Student: The target is a GCN5-like N-acetyltransferase from Paenibacillus: MSGNNMIVIETARLNIRKYTDEDTAALSAILSDPLTMAFWPAPFTSRQTEEWIERNIQSYLTQGFGRWAVELKETGRLIGDAGIIKLELNGRVENDLGYIIHSDYWRQGYAYEAAKSILNYAIQELGLDRICINMPADHVASEGVAIKLGLKKETEYRNRRNRDKLTCLYSSF

The starting minibinder is: MDDLFKGEPFPSAEAFVDFLDEKAEELGLNFEQILENFDEIIPLDLFTPQQLENIKAIIRKLAKEEQ

Folding the sequences together gives this model.
């Protein structure tokens, strides 16, 4: 039962749990999928997936959070990756909420279910005072996720991580 | 960590699929029609050429799911 003592958050349909080294094959199947990773520069190699898992395991030890495995309760299948990473955004270190759901599981509300539970956990259990999501400023459709989560648009900035495009920062203030 | 966290126009591909659903409803179009009018509907300047090909693949998937 390698995953049970690692569960961080349980939702109606999901176990959100810490990675172990045993997750590499299953996570690589997700992170190597070109549809799932369409907005990353490239899908991950197996080596990058190993590094991602190792970085997050270290983050759990040093910070008490990171990106976690998103697992269906009904089948035990890993379907995604979600959580919080500290990133420098607009000259400030932020707690960036992110998620990746495998393309076979889109449009079923899993991303929102995971993101909402992680946001609540971060505020209520971890005591984090500020959680952020970032998106390009000039097109409004992705703002719906931030609004559904209850975040507010705080500022706009040039995002050096995305070709200096004007970007909206949404935060839990 | 920079390569693993490079910026995205959307928080995730699933958020972009929500954008496509909203756009389809707004325009009264199905996904085959969105693909036929790709250059007018998709904000091309937000995406690299590879991302645009990936977006076309996403729209094809959604079009198949309508059938």
């Amino acid at each position: 039962m390698s995953g049970n003592n690692m569960i961080v958050i349980e939702t109606a349909r999901l176990n959100i749990r810490k990675y172990t080294d045993e997750d590499t094959a299953a996570l690589s199947a997700i992170l190597s999928d070109p549809l799932t990773m369409a907005f990353w520069p490239a899908p991950f190699t197996s080596r990058q997936t190993e590094e991602w898992i190792e970085r997050n395991i270290q983050s759990y030890l040093t910070q008490g959070f990171g990106r976690w495995a998103v697992e269906l309760k009904e089948t035990g299948r890993l379907i995604g990756d979600a959580g919080i990473i500290k990133l420098e955004l607009n000259g400030r270190v932020e707690n960036d909420l992110g998620y990746i759901i495998h393309s076979d599981y889109w449009r079923q509300g899993y991303a929102y279910e995971a993101a909402k539970s992680i946001l609540n956990y971060a505020i209520q259990e971890l005591g984090l005072d500020r959680i952020c999501i970032n998106m390009p400023a000039d097109h409004v459709a992705s703002e719906g996720v931030a609004i559904k989560l209850g975040l507010k648009k705080e500022t706009e900035y040039r995002n050096r991580r995305n070709r200096d495009k004007l970007t909206c920062l949404y935060s839990s203030f | 960590m920079d390569d693993l966290f490079k910026g995205e126009p959307f928080p995730s591909a699933e958020a972009f699929v929500d954008f496509l659903d909203e756009k389809a409803e707004e325009l009264g179009l199905n996904f085959e029609q969105i693909l036929e009018n790709f250059d007018e509907i998709i904000p091309l300047d937000l995406f690299t050429p590879q991302q645009l090909e990936n977006i076309k693949a996403i729209i094809r998937k959604l079009a198949k799911e309508e059938q």

Tutor: All the structures and binding outcomes here are computed predictions, not measurements.

Student: In the first trial, would G7H with A15D hurt the binder's grip on the target?

Tutor: No, it is predicted to improve it greatly, and this variant becomes the reference. In the binder's first helix, A15 only grazes target Y99, whereas D15 hydrogen-bonds to it and rests against both Y99 and V145. In the binder's opening loop, G7 makes little contact and H7 holds none steadily. Pairing a carboxylate with the tyrosine hydroxyl plausibly helps, though this trial cannot separate the mutations.

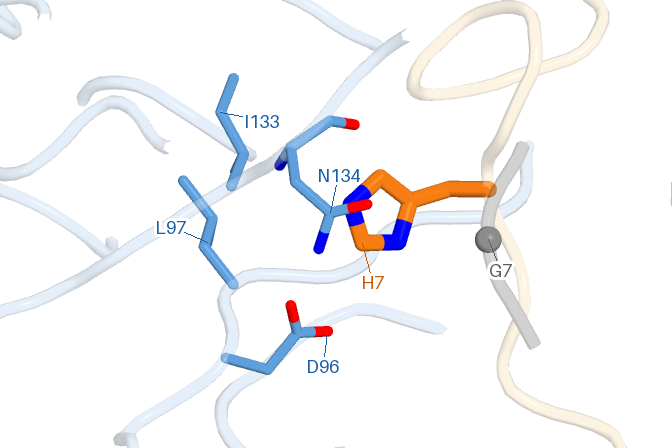
G7H near target D96, L97, I133 and N134, with the old binder laid onto the new pose, old residue gray, new orange and target blue. The close-ups each come from a single predicted structure, whose polar contacts are dashed; the text counts only contacts that most of the models share.

Student: Does the variant with V17R and I58Q bind more tightly than the reference?

Tutor: No, predicted binding is far weaker. In the reference, binder V17 lies against target W106 and R107, and binder I58 also meets W106. The variant cannot be placed reliably, so its contacts are unknown. Putting charged and polar groups around the tryptophan probably spoils a hydrophobic patch.

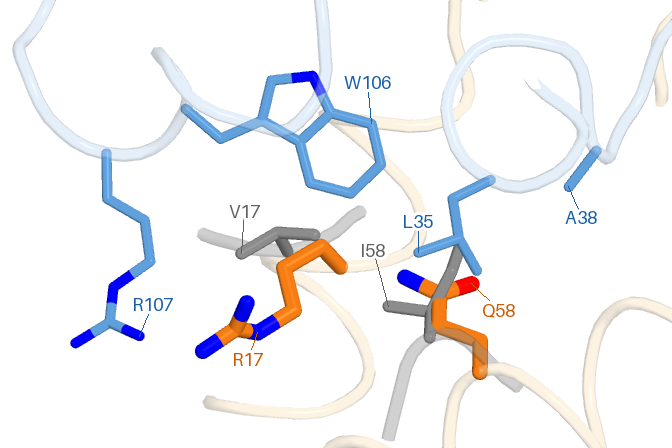
V17R and I58Q with target L35, A38, W106 and R107.

Student: Up, down or flat: how do D3E and I58T affect binding?

Tutor: Sharply down, in the model. Binder position 3 goes from no stable contact to brushing target P41, while the smaller, more polar T58 only skims target L35 and W106. Losing isoleucine's cover of W106 is a likely cause, although D3E may contribute.

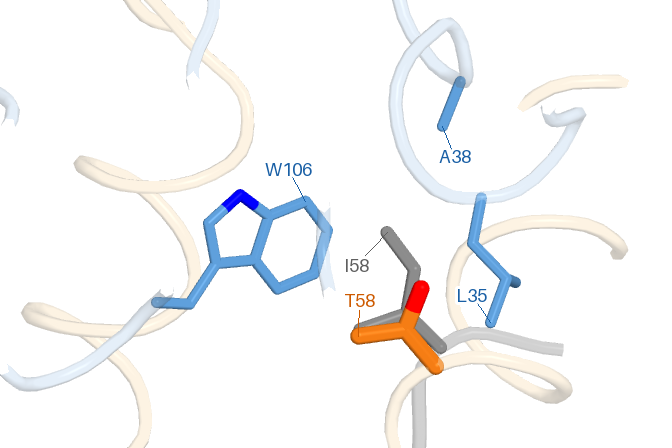
I58T with target L35, A38 and W106.

Student: Would I55A tighten or loosen the grip?

Tutor: Neither, the prediction suggests, so the reference stands. I55, in the binder's third helix, leans on target F39, and alanine loses that contact. It appears dispensable, perhaps because other binder residues also cover F39.

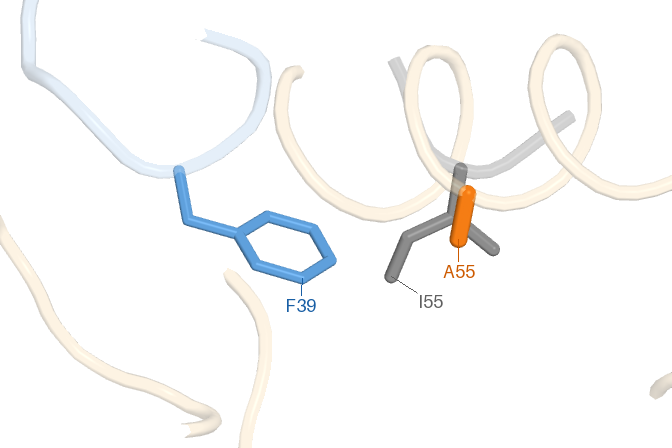
I55A beside target F39.

Student: Is M1Y with E65S harmful or helpful?

Tutor: Neither, as modelled, and they are not kept. Binder Y1 lies against target R55 just as methionine does. S65 gives up the glutamate's salt bridge to target R107, while binder K61 gains one to target D104, which may compensate.

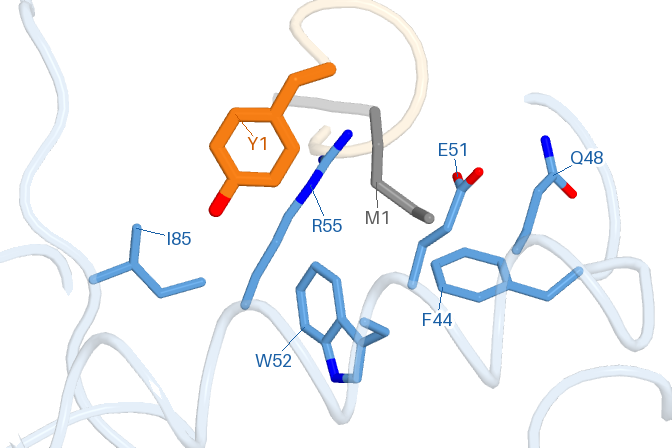
M1Y among target F44, Q48, E51, W52 and R55.

Student: Would the variant with E8K and P11K outcompete the reference?

Tutor: No, it is expected to lose. Binder position 8 trades glancing contacts for one with target W40. Binder P11 sits against target Y99 and V145, whereas K11 meets Y99 and I133 and forms a salt bridge with D96. Binder E14, however, loses its hold on target A111. That loss, or a floppier loop without proline, may outweigh the gains.

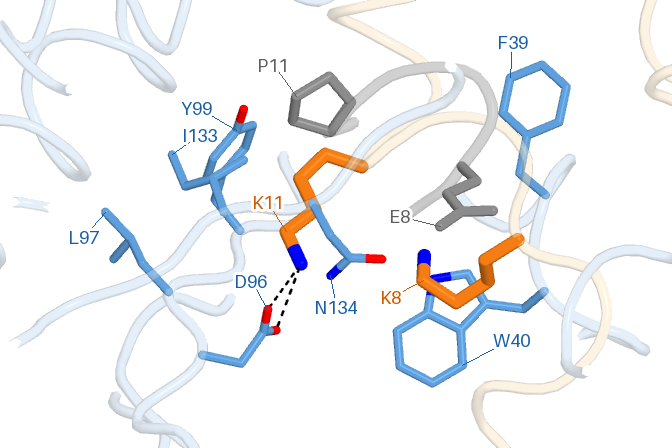
E8K and P11K with target W40, D96, Y99 and I133.

Student: Would D21S hurt the grip?

Tutor: Yes, it is predicted to weaken binding. D21, in the binder's first helix, forms a salt bridge with target R107, which the short, neutral serine hardly reaches. As this is the only mutation, the charge pair seems to matter.

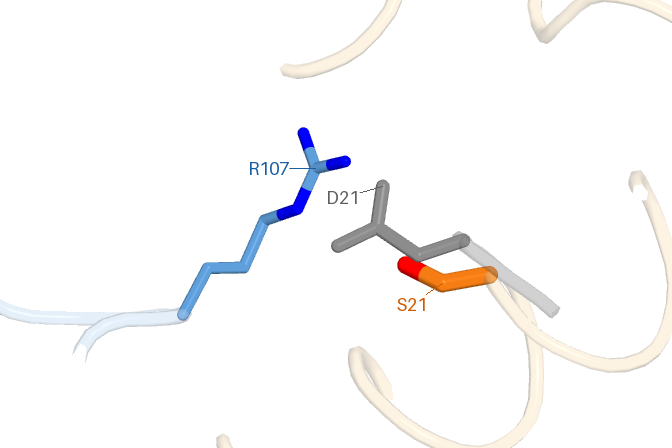
D21S beside target R107.

Student: With L4A and T48V, does the binder hold more tightly than the reference?

Tutor: No, computed binding is essentially unchanged, and neither is kept. Binder L4 only brushes target W40, and A4 only brushes R161. Binder V48, similar in shape to threonine, preserves the contact with target R163. Little seems to be at stake in either loop swap.

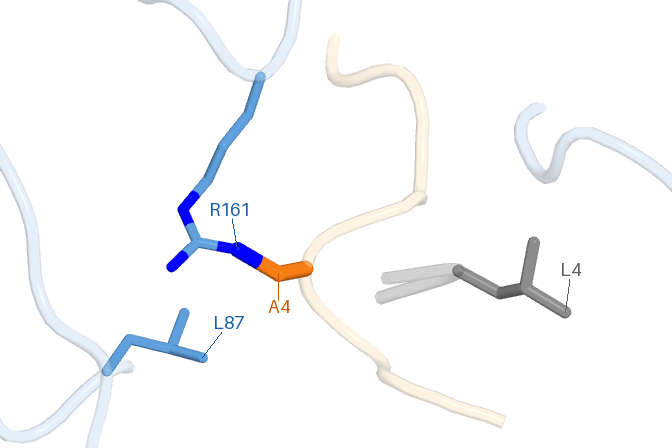
L4A near target L87 and R161, with the old binder laid onto the new pose.

Student: Up, down or flat for K6L with E8R?

Tutor: Up, by prediction, and both join the reference. Binder K6 and E8 make only faint contacts. Now L6 rests against target R161, R8 forms a salt bridge with target D96, and neighboring binder H7 hydrogen-bonds to target N162. Removing a positive charge near an arginine and adding one near an aspartate both make chemical sense, but their shares are unresolved.

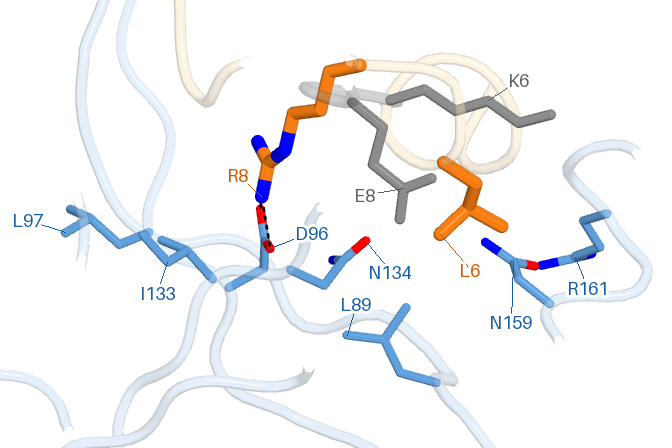
K6L and E8R with target L89, D96, N159 and R161.

Student: Would F10T with D45R tighten or loosen the grip?

Tutor: Loosen it, in the model. Binder F10 contacts target A141 and S142, whereas T10 meets M135 and hydrogen-bonds to the N134 backbone. Binder R45 replaces the aspartate's hydrogen bonds to target H139 and K165 with a salt bridge to D138. The binder also shifts and loses hydrogen bonds from its opening loop, so the cost cannot be pinned on either mutation.

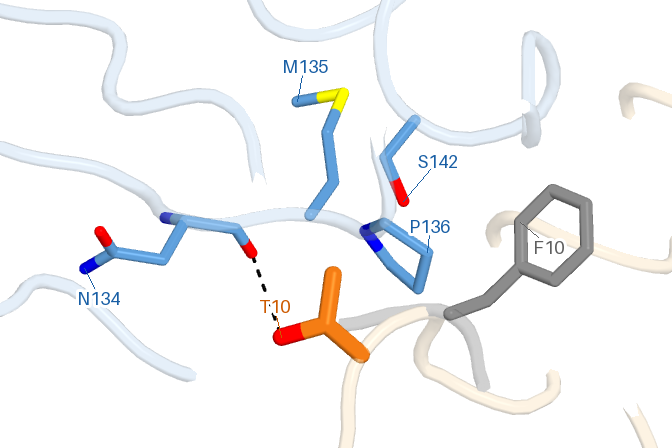
F10T near target N134, M135, P136 and S142, with the old binder laid onto the new pose.

Student: Is H7N with P9F harmful or helpful?

Tutor: Harmful, the prediction says. Binder N7 touches target P41 but lacks histidine's hydrogen bond to N162. Binder P9 lies on target F39 and bonds through its backbone to S142; F9 instead bonds to the F39 backbone and reaches P136, N162 and K165. The rearranged loop apparently fits less well, though the contacts do not show why.

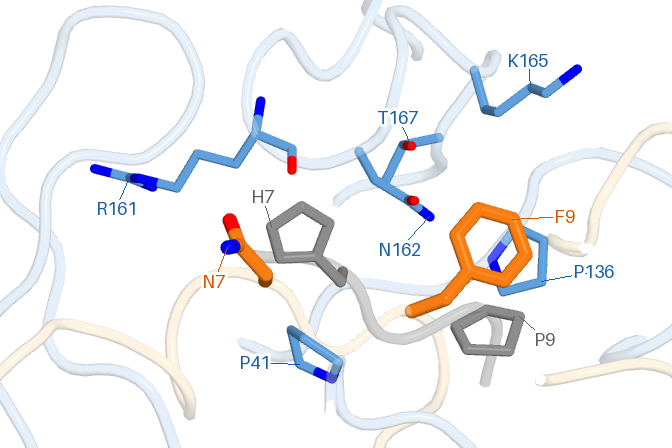
H7N and P9F near target P41, P136, N162 and K165, with the old binder laid onto the new pose.

Student: Would the variant with T48E and N54Y outcompete the reference?

Tutor: No, it is predicted to lose. Binder E48 adds a salt bridge to the existing contact with target R163. Binder Y54 lies against target P34 and A38 but forfeits asparagine's hydrogen bond to the A38 backbone. That loss, along with binder L6 and H7 letting go of target R161 and N162, may outweigh the new charge pair.

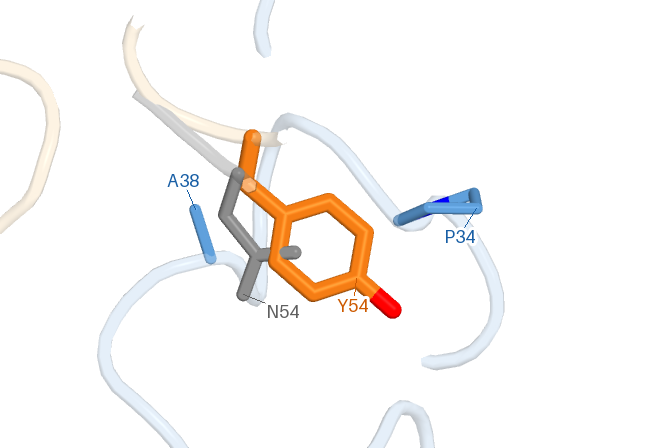
N54Y beside target P34 and A38.

Student: Would L6G with D15A hurt the grip?

Tutor: Yes, modelled binding weakens greatly. Binder G6 has no side chain to lay against target R161, and A15 loses the aspartate's hydrogen bond to target Y99 and its contact with V145. Binder H7 also parts from target N162. Both mutations remove interactions, so both may contribute.

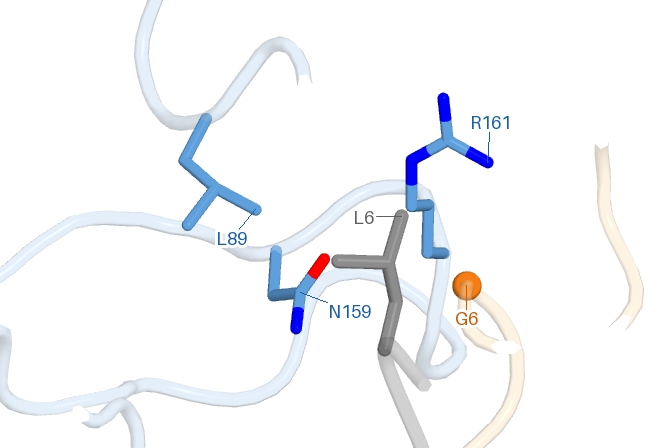
L6G with target L89, N159 and R161.

Student: Does the variant with A13M and V17A bind more tightly than the reference?

Tutor: No, it is expected to bind much more weakly. Binder M13 keeps alanine's contacts with target F39 and W106 and adds A38, while A17 still meets W106 and R107. The contacts alone do not explain the drop. Methionine may crowd a snug spot, or alanine may fill valine's space poorly.

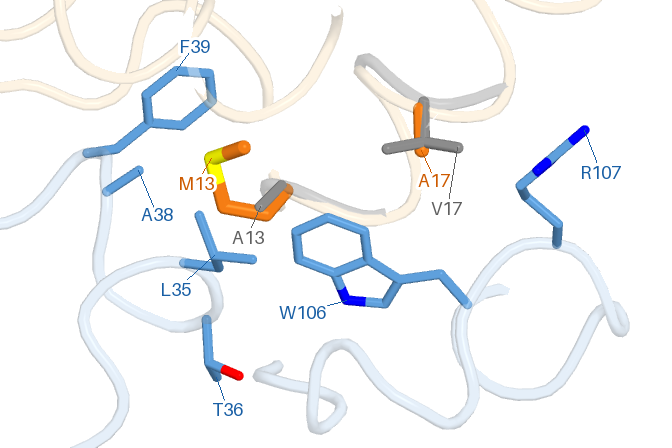
A13M and V17A with target A38, F39, W106 and R107.

Student: Up, down or flat: what does S12R do to binding?

Tutor: Up, as computed, and it enters the reference. Binder S12 simply touches target Y99. Arginine keeps that contact and hydrogen-bonds to both Y99 and the target's N134 backbone, plausibly thanks to its reach and several donor groups. The binder also repositions, bringing its D3 into a salt bridge with target R55, so the benefit may extend beyond this site.

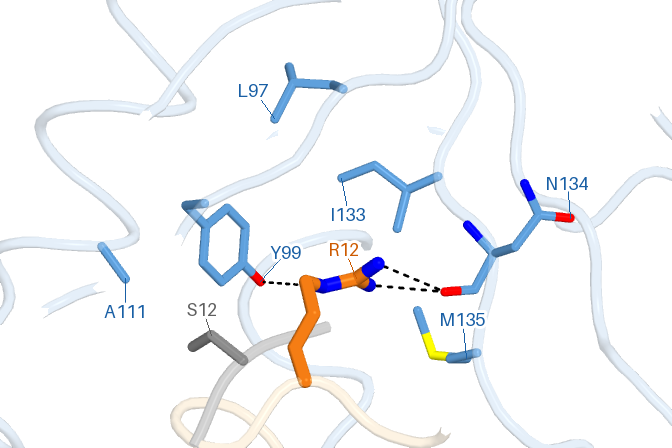
S12R with target L97, Y99, I133 and N134.

Student: Would D15A alone tighten or loosen the grip?

Tutor: Loosen it, according to the prediction. Binder D15 hydrogen-bonds to target Y99 and, backbone to backbone, to S142. Alanine loses both bonds and merely grazes target A141. This isolates position 15 and supports a contribution from the aspartate itself.

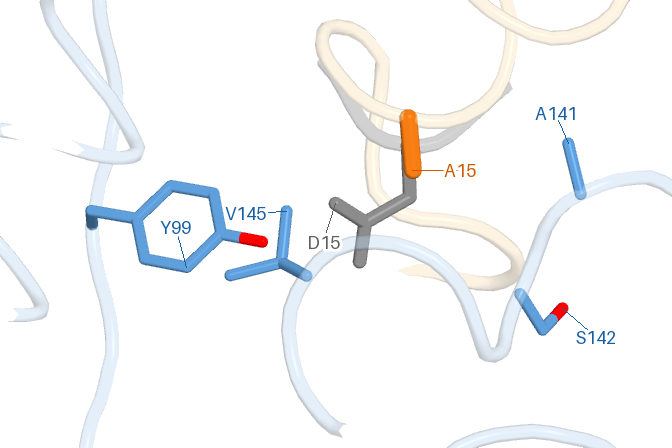
D15A with target Y99, A141, S142 and V145.

Student: Is E14W with F47I harmful or helpful?

Tutor: Very harmful, in the model. Binder E14 nestles among target Y99, I100, I101 and A111, hydrogen-bonding to the I101 backbone. The bulky W14 meets Y99, A111 and V145 without that bond. Binder I47 loses phenylalanine's contacts with target F39 and V140, and the whole binder moves. Either the lost polar anchor or the lost aromatic contact could be responsible.

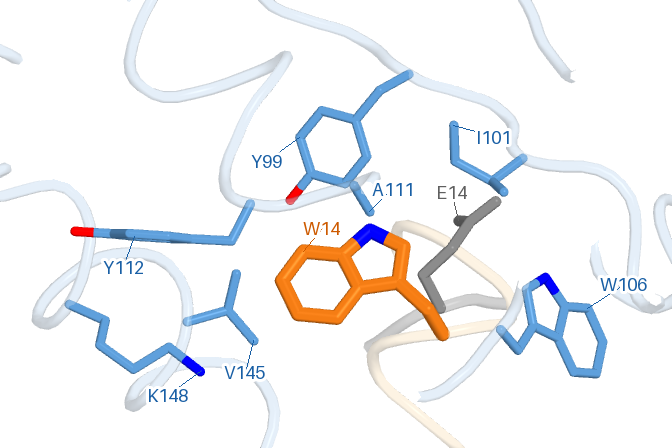
E14W with target Y99, I101, A111 and V145.

Student: Would the P11Q variant outcompete the reference?

Tutor: No, it is predicted to fall behind. In this reference, binder P11 tucks against target F39, P136 and A141. Glutamine keeps F39 and hydrogen-bonds to target H139, but loses the other two, and binder R12 loses its bond to target Y99. Proline's rigid ring may help position its neighbors.

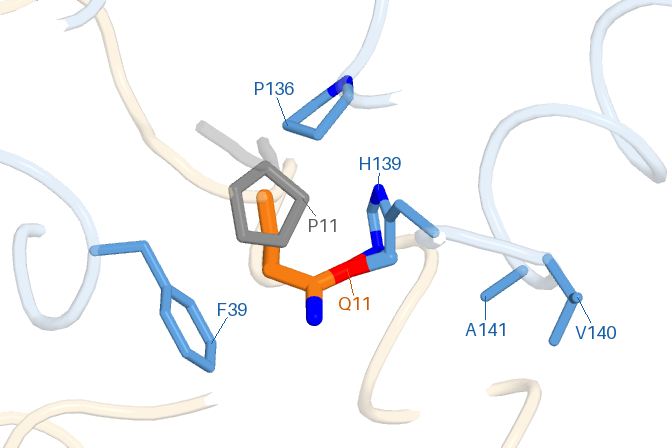
P11Q with target F39, P136, H139 and A141.

Student: Would A57F hurt the grip?

Tutor: Yes, predicted binding falls steeply. A57, in the binder's third helix, scarcely reaches target L35, while phenylalanine makes full contact. Yet binder R8 loses target L87 and N162, and binder R12 loses its hydrogen bond to target Y99. The large ring may disturb how the binder sits.

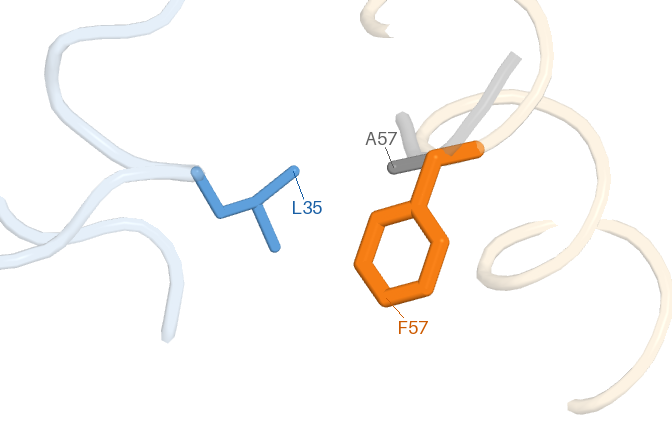
A57F beside target L35.

Student: Which design ranks best overall?

Tutor: The one carrying K6L, G7H, E8R, S12R and A15D. It is predicted to bind far better than the starting design, and its interface is modelled with confidence. Its sequence is: MDDLFLHRPFPRAEDFVDFLDEKAEELGLNFEQILENFDEIIPLDLFTPQQLENIKAIIRKLAKEEQ

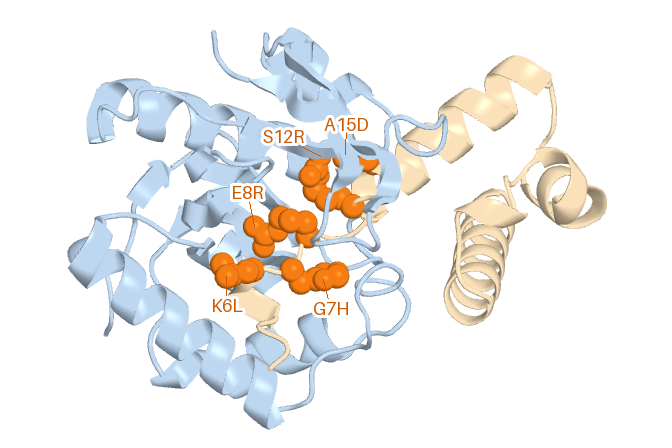
The final complex, with the target pale blue, the binder pale orange and the side chains that differ from the start as orange spheres.

Student: What does this target want from a binder?

Tutor: The predictions favor hydrogen-bonding partners for target Y99, namely binder R12 and D15, along with an acidic D21 facing target R107 and a proline at binder position 11. Single mutations support each of these.

Paired mutations give less certain support to a hydrophobic L6 against target R161, a positive R8 near target D96, and hydrogen bonds from binder H7 to target N162 and from binder E14 and N54 to the target backbone. They also favor a small A13 and nonpolar V17 and I58 around target W106, and an aromatic F47 against target F39 and V140.

Binder positions 1, 4, 48, 55 and 65 tolerate at least some change. The predictions argue against polar replacements beside target W106, replacing the prolines of the binder's opening loop, and adding bulk at binder position 57, or probably at 13 and 14, even when the larger side chain gains a contact.